# Fitting an antibody to a charged ridge on an OsmC-like protein

The surface covered by this antibody Fv was a helix and the loop leaving it, flanked by a neighboring helical patch. Charged side chains alternated with hydrophobic ones across this part of the target, an OsmC-like protein from the Bacteroidota/Chlorobiota group.

Target sequence: MRMHLSIEQINDAVQFRGTNGDHDVTIASTGDQEGLSPMEMAALSVVGCSSIDLLTILEKQKQTVDDFHAEIDGTRAEEPPRVFTDLHLHYRLDGDVAPDKVRRAINLSLDKYCSVSNMVDQTATITFAFTVNGEQYEQDEQSPVGD

Starting Fv: VH: EVQLVQSGPELKKPGASVKVSCKASGYTSTRHGINWVRQAPGQGLEWMGWINARTGEPTYADDFKGRFVFSLDTSVSTAYLQISSLKAEDTAVYYCERLSSGDNWGQGTLVTVSS VL: DIQVTQSPSSLSASVGDRVTITCITSTDDEDFFNWYQQKPGKVPKLLISGATDLLPGVPSRFSGSGSGTDFTLTISSLQPEDVATYYCLQDDYFFSTFGQGTKVEIK

Predicted structure:
Amino acid sequence: MRMHLSIEQINDAVQFRGTNGDHDVTIASTGDQEGLSPMEMAALSVVGCSSIDLLTILEKQKQTVDDFHAEIDGTRAEEPPRVFTDLHLHYRLDGDVAPDKVRRAINLSLDKYCSVSNMVDQTATITFAFTVNGEQYEQDEQSPVGD
Amino acid sequence: EVQLVQSGPELKKPGASVKVSCKASGYTSTRHGINWVRQAPGQGLEWMGWINARTGEPTYADDFKGRFVFSLDTSVSTAYLQISSLKAEDTAVYYCERLSSGDNWGQGTLVTVSS
Amino acid sequence: DIQVTQSPSSLSASVGDRVTITCITSTDDEDFFNWYQQKPGKVPKLLISGATDLLPGVPSRFSGSGSGTDFTLTISSLQPEDVATYYCLQDDYFFSTFGQGTKVEIK
């Protein structure tokens, strides 16, 4: 399916309104303006896409997620065009979910199902950590014994 | 307690259309994906496909591409299965099943297609 | 396309017998492998998720096992209330496929 979006400049400060015809987003050129920079939007697309997949996978694994939050931290190269070199995701989940299933679901999302992360991981290293019911887990760590 | 309540039985002639509804009731979130499962009389369960509630995208099993359409109306917590150009072999019970940690099935909707 | 071969298609056993039902799948993703029970005239009921995880309220005589593409449902001591048709389901992110079902009856 073909995707069509457009932008228009909305002030002299080089801010843009982007749209798909139904929904808008404000694009900023500097951090002090309202809106998100293009690089921030790229990072959000990674965490947004992977989060949608993660929640779907957990439902198929018969896990219950009551609350969900995610963050992404990006590191850019020093040399132009200053692409992302590292992106670190942190997922926070509350609910009746097993940490080993969460880790597996994140790996499935990032490695197989998330189209955005598969595009971005050609030039950036993507890593993650996650929190389940207040307890933090690492990408390669075995879960504690528990419920 | 979450309940999925499906629309009542339908008696149709070949060539007609039918729309089966599946409404979630109770206190639970309405943003879960929905599987559709068919069971013809005396036969086994047949997975028809599902609709992703987060993206609105339906996925159809190969045998159900074309005449079968899944949709969601999240404002009323209802999923729909529409079958067009009904054939006698579409006679079956149609179940919706909510993707969740629990086991959450609608009661089934019998669609009978006869001349 | 996920392919699933379930066997046997039916079986008859005495109360107290050990019953084994097998599914062979075209994918080896046990996190998405489930067993369902459907009693006559009833809606299906999920017994086991993730190949081995019993749902709350499912009697301990039910167990699931499997590795790779071979999965087994076992009823250690068949009871009269276990008369049903049993289905496996292999799932992935996009698609699912039920086994053909195994009808279990009491002799």

All structures and binding changes here were computed, and none was observed in an experiment. Binder residues carry HC or LC for the heavy or light chain, numbered sequentially along each, while unprefixed residues belong to the target. Each trial was compared with the baseline, the best design up to that point.

## The light chain beside K60 and K62

In the first trial, LC D91Y was predicted to improve binding. The aspartate had formed a salt bridge with K60, whereas the tyrosine packed against that lysine and hydrogen-bonded to its backbone. Lysine has a long hydrocarbon stem, and covering it with a ring may have been worth more than pairing with its charge. The mutation entered the baseline.

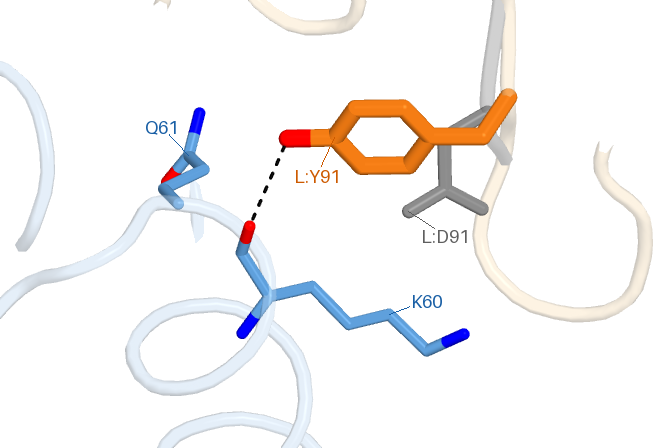
LC D91Y beside K60 and Q61, with the old side chain in gray, the new one in orange and target residues in blue. The close-ups each come from a single predicted structure, whose polar contacts are dashed; some don't hold up in repeat predictions, and the text doesn't count them.

With LC N34D, predicted affinity increased. The asparagine in CDR-L1 had made no lasting contact, but the similarly sized aspartate formed a salt bridge with K62. That lysine had already paired with HC E97 in the starting design, and it apparently suited a second acidic partner. This mutation was also kept.

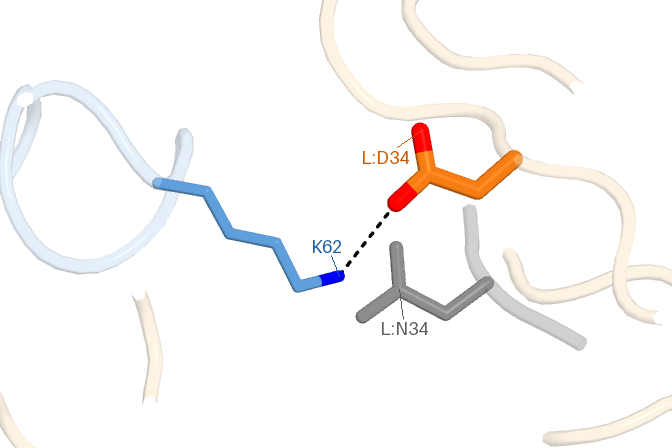
LC N34D and the target's K62.

## The heavy chain around E59

HC R54H left predicted binding essentially unchanged. Histidine preserved the packing against L55 but gave up arginine's salt bridge with E59, suggesting that this charge pair contributed little on balance. The baseline retained arginine.

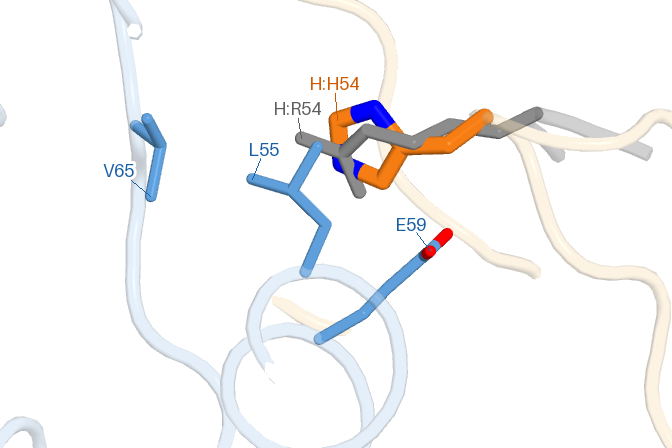
HC R54H with L55, E59 and V65.

Combining HC S29H, HC H32G, HC A53S and HC R54H produced a better predicted binder. HC S53 added a side-chain hydrogen bond to E59 alongside the existing backbone one, and HC H54 now packed and hydrogen-bonded there too. Glycine at HC 32 surrendered the histidine's contact with T64, while HC 29 stayed off the target.

Since HC R54H alone had been neutral, the gain probably required at least one of its companions, perhaps through a closer fit of hydrogen-bond donors around E59. All four were carried forward.

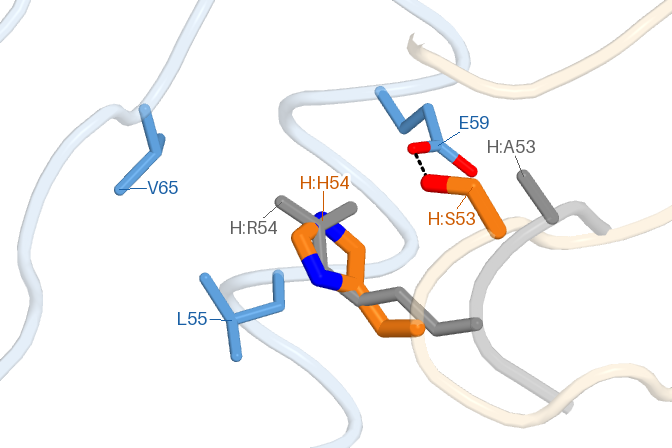
HC R54H and HC A53S near L55, E59 and V65.

## CDR-L1 and the loops across from it

HC G32Y, HC H54R and LC Y91D together were predicted to impair binding severely. No reliable docked arrangement emerged, so the new contacts could not be read. The set put a large ring in place of a glycine near E59 and undid two earlier mutations, but their separate effects remained unknown. It was discarded.

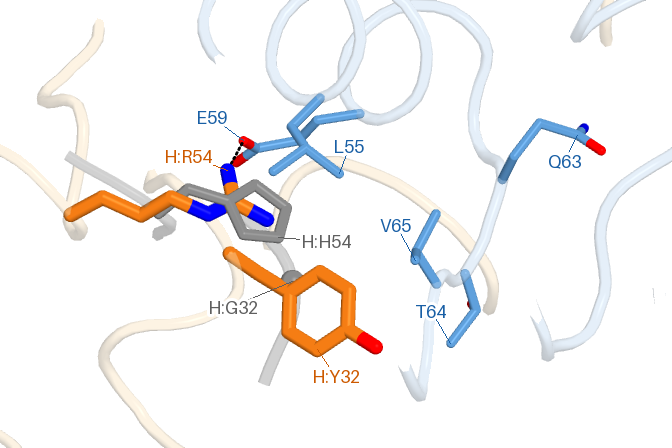
HC H54R and HC G32Y, shown with L55, E59, Q63, T64 and V65.

LC F33L made no appreciable difference to predicted affinity. Neither side chain engaged the target consistently, which fitted the neutral result, although a salt bridge appeared elsewhere between LC D53 and K101. Phenylalanine stayed.

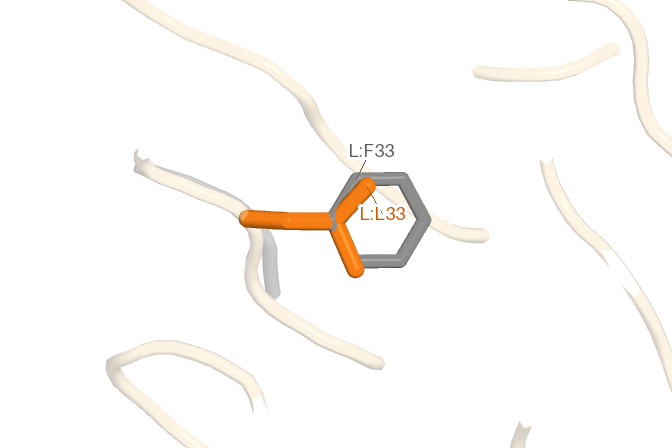
LC F33L, with no target residue near enough to draw.

Predicted affinity decreased sharply with HC G32Y, LC F32M and LC D34L, and the baseline stood. LC F32 had lain across I57, Q61 and L108, whereas methionine reached only L108. Leucine at LC 34 touched K62 but could not pair with its charge. The new HC tyrosine packed against E59, while HC S53 lost its hydrogen bonds to that residue. Any of these losses could have mattered.

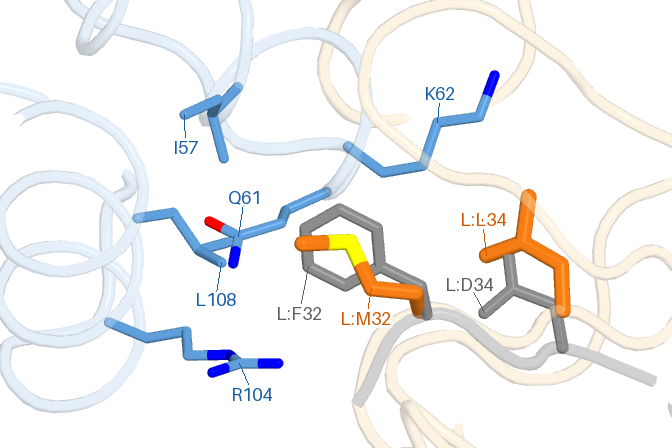
LC F32M and LC D34L among I57, Q61, K62, R104 and L108.

## CDR-H3 and its neighbors

The design carrying HC L99V, LC S49E and LC D92Y was a much poorer predicted binder and was set aside. Leucine at HC 99 had rested against E59 and K62, but the shorter valine met K60 instead. LC E49 gained a salt bridge with K62, and LC Y92 lost the aspartate's faint contact with K60 and Y113. HC S101 also lost hydrogen bonds to K62 and D96, so the extra charge pair seemingly could not offset a disturbed CDR-H3.

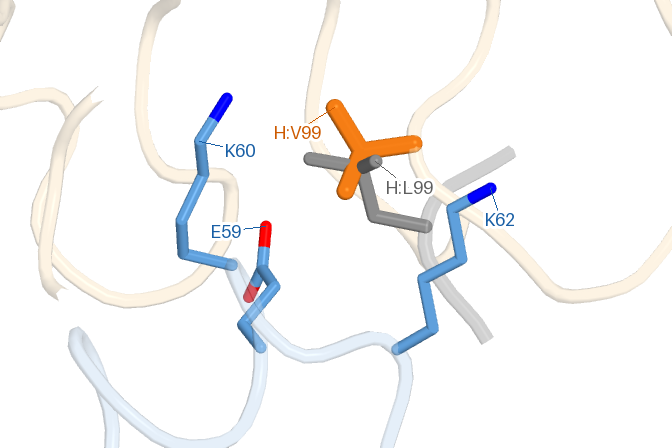
HC L99V beside E59, K60 and K62.

HC G32L, HC D103K, LC F32S and LC D53L greatly reduced predicted binding, and none was kept. Serine at LC 32 only grazed Q61 and R104, abandoning the ring's hydrophobic contacts with I57 and L108. The other three positions lost their light contacts with E59, K62 and K101, respectively. Lysine at HC 103 may also have been repelled by K62, though the trial did not separate these effects.

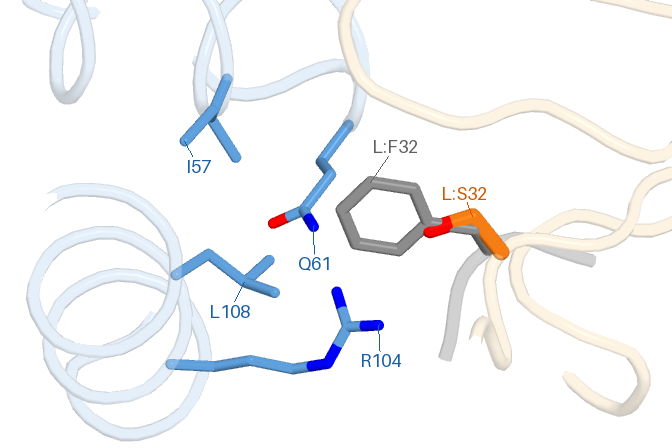
LC F32S with I57, Q61, R104 and L108.

For HC H54R, HC S100D and LC D34N, predicted affinity fell steeply, leaving the baseline in place. Arginine regained its salt bridge with E59 and packed against I52 rather than L55, while HC G33 and HC W50 lost contact with E59. HC D100, like the serine before it, only brushed the target. LC N34 could no longer pair with the charge of K62, a likely contributor given the earlier gain from aspartate alone.

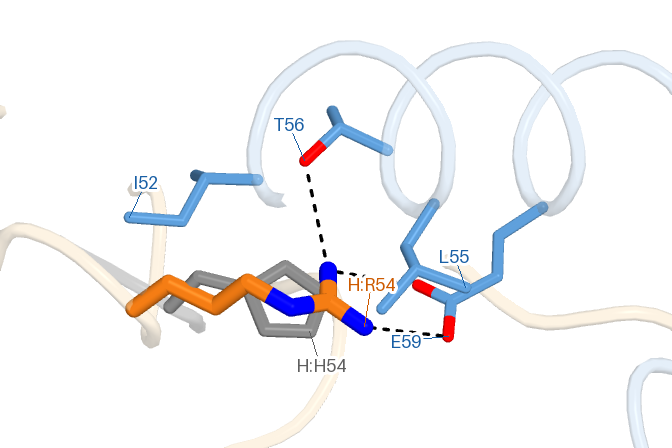
HC H54R near I52, L55, T56 and E59, with the old binder overlaid on the new pose.

HC S53R, HC D103Q and LC F94Y were jointly predicted to impair binding and were dropped. Arginine at HC 53 lost both of serine's hydrogen bonds to E59 and made no salt bridge in return, suggesting that fit mattered more than opposite charge there. HC Q103 lost a marginal contact with K62, while LC Y94 packed against Y113 as phenylalanine had.

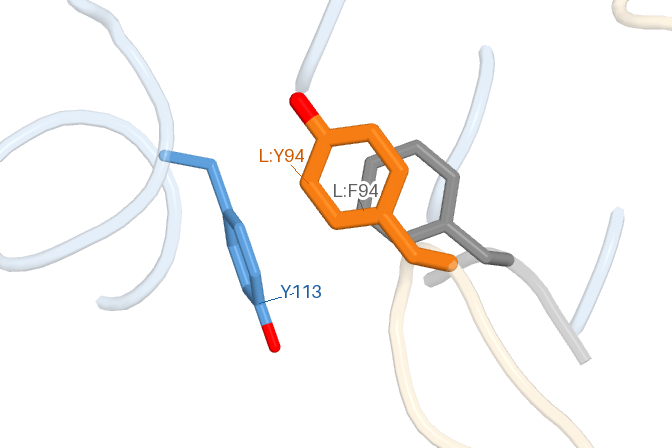
LC F94Y and the target's Y113.

## Toward D96, R104 and Y113

With HC G33R, HC S101G and LC D31S, predicted binding was drastically reduced. The model found no dependable placement for this design, which was not retained. In the baseline, the HC G33 backbone had bonded to E59, HC S101 had bonded to K62, T64 and D96, and LC D31 had paired with R104. Three separate attachments were therefore altered at once, and arginine may have been too bulky for the glycine's place.

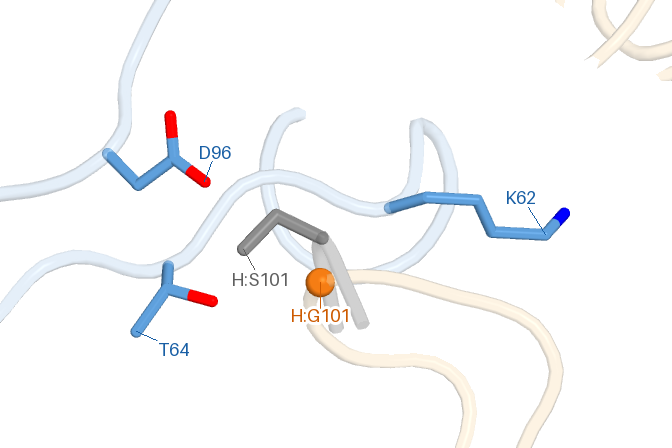
HC S101G with K62, T64 and D96.

With HC G56F, HC S101R and LC E30N, predicted binding was improved. Arginine at HC 101 kept the backbone hydrogen bond to K62, exchanged the bonds to T64 for one to Q63, and formed a salt bridge with D96. The other two positions made no persistent contact before or after. The long, positive side chain was thus the most plausible source of the gain, although it was never tested alone. All three joined the baseline.

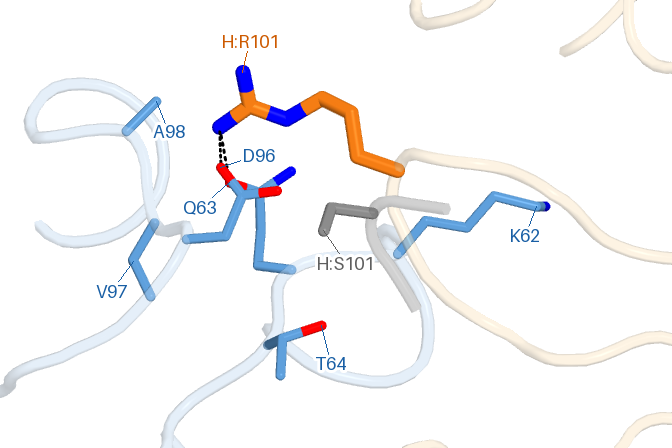
HC S101R among K62, Q63, T64, D96, V97 and A98.

After LC N30F, predicted affinity was about the same. Like asparagine, the ring found no stable partner on the target, so its added hydrophobic surface apparently went unused. Asparagine remained.

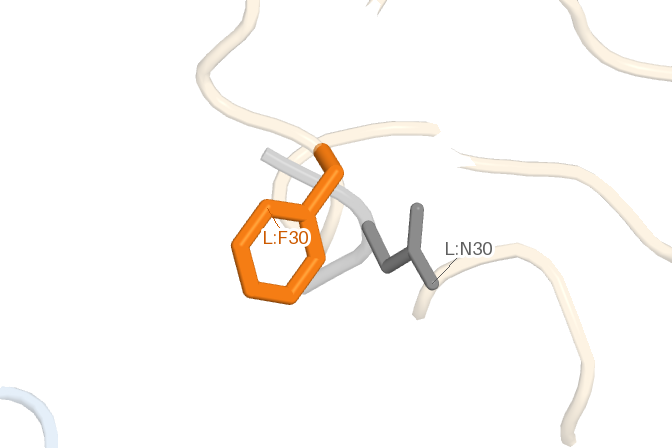
LC N30F, where no target residue lay close enough to be shown.

HC G32S, LC D92Y and LC F94Y gave a poorer predicted binder and were not adopted. HC S32 only skimmed E59 and T64, and LC Y92 preserved the backbone hydrogen bond to K60. LC Y94 lost phenylalanine's packing against Y113, while LC D31 lost its salt bridge with R104. Tyrosine at LC 94 had reached Y113 in an earlier trial, so its hydroxyl alone was an unlikely explanation.

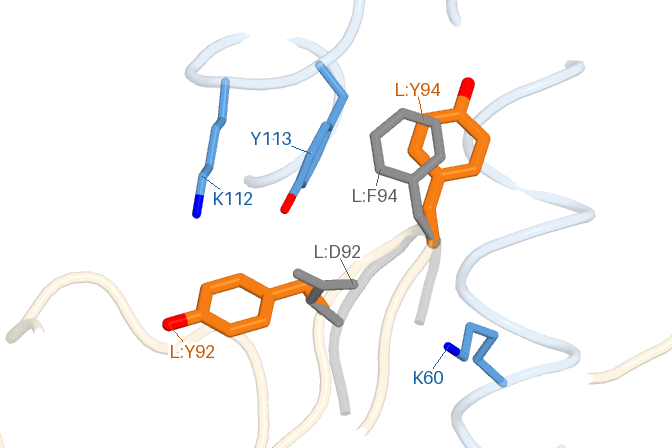
LC D92Y and LC F94Y near K60, K112 and Y113.

## What this surface favors

The best design overall was a far better predicted binder than the starting Fv, with a confidently modelled interface. It carried HC S29H, HC H32G, HC A53S, HC R54H, HC G56F and HC S101R, along with LC E30N, LC N34D and LC D91Y.

Final Fv: VH: EVQLVQSGPELKKPGASVKVSCKASGYTHTRGGINWVRQAPGQGLEWMGWINSHTFEPTYADDFKGRFVFSLDTSVSTAYLQISSLKAEDTAVYYCERLSRGDNWGQGTLVTVSS VL: DIQVTQSPSSLSASVGDRVTITCITSTDDNDFFDWYQQKPGKVPKLLISGATDLLPGVPSRFSGSGSGTDFTLTISSLQPEDVATYYCLQYDYFFSTFGQGTKVEIK

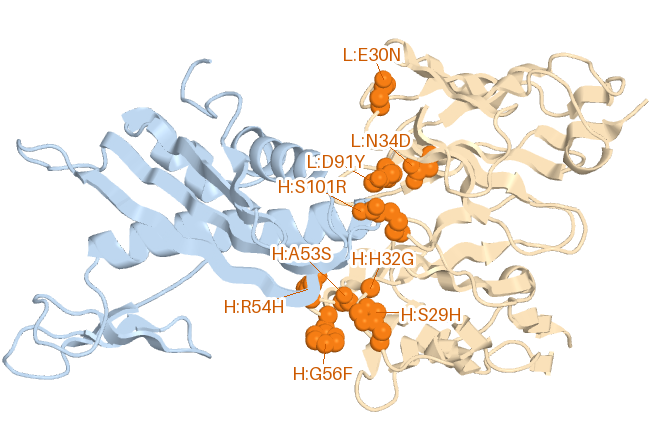
The final complex, with the target in pale blue, the binder in pale orange and side chains that differ from the start as orange spheres.

The predictions centered the interface on E59, K60 and K62. They favored an aromatic ring at LC 91 against K60 and an acid at LC 34 for K62, the two gains shown by single mutations. Less directly, they favored compact residues at HC 32, HC 33 and HC 53 around E59, leucine at HC 99, and arginine at HC 101 reaching D96.

Around that center, the favored design kept aromatics at HC 50 over T56, E59 and K60, at LC 32 over I57 and L108, and at LC 93 and LC 94 against Y113. Acids at HC 97 and LC 31 met K62 and R104.

The predictions argued against crowding E59, replacing the LC 32 ring or removing the LC 34 charge, though these warnings came largely from combined mutations. An added salt bridge did not guarantee higher predicted affinity, and lone mutations at positions out of contact with the target left it unchanged.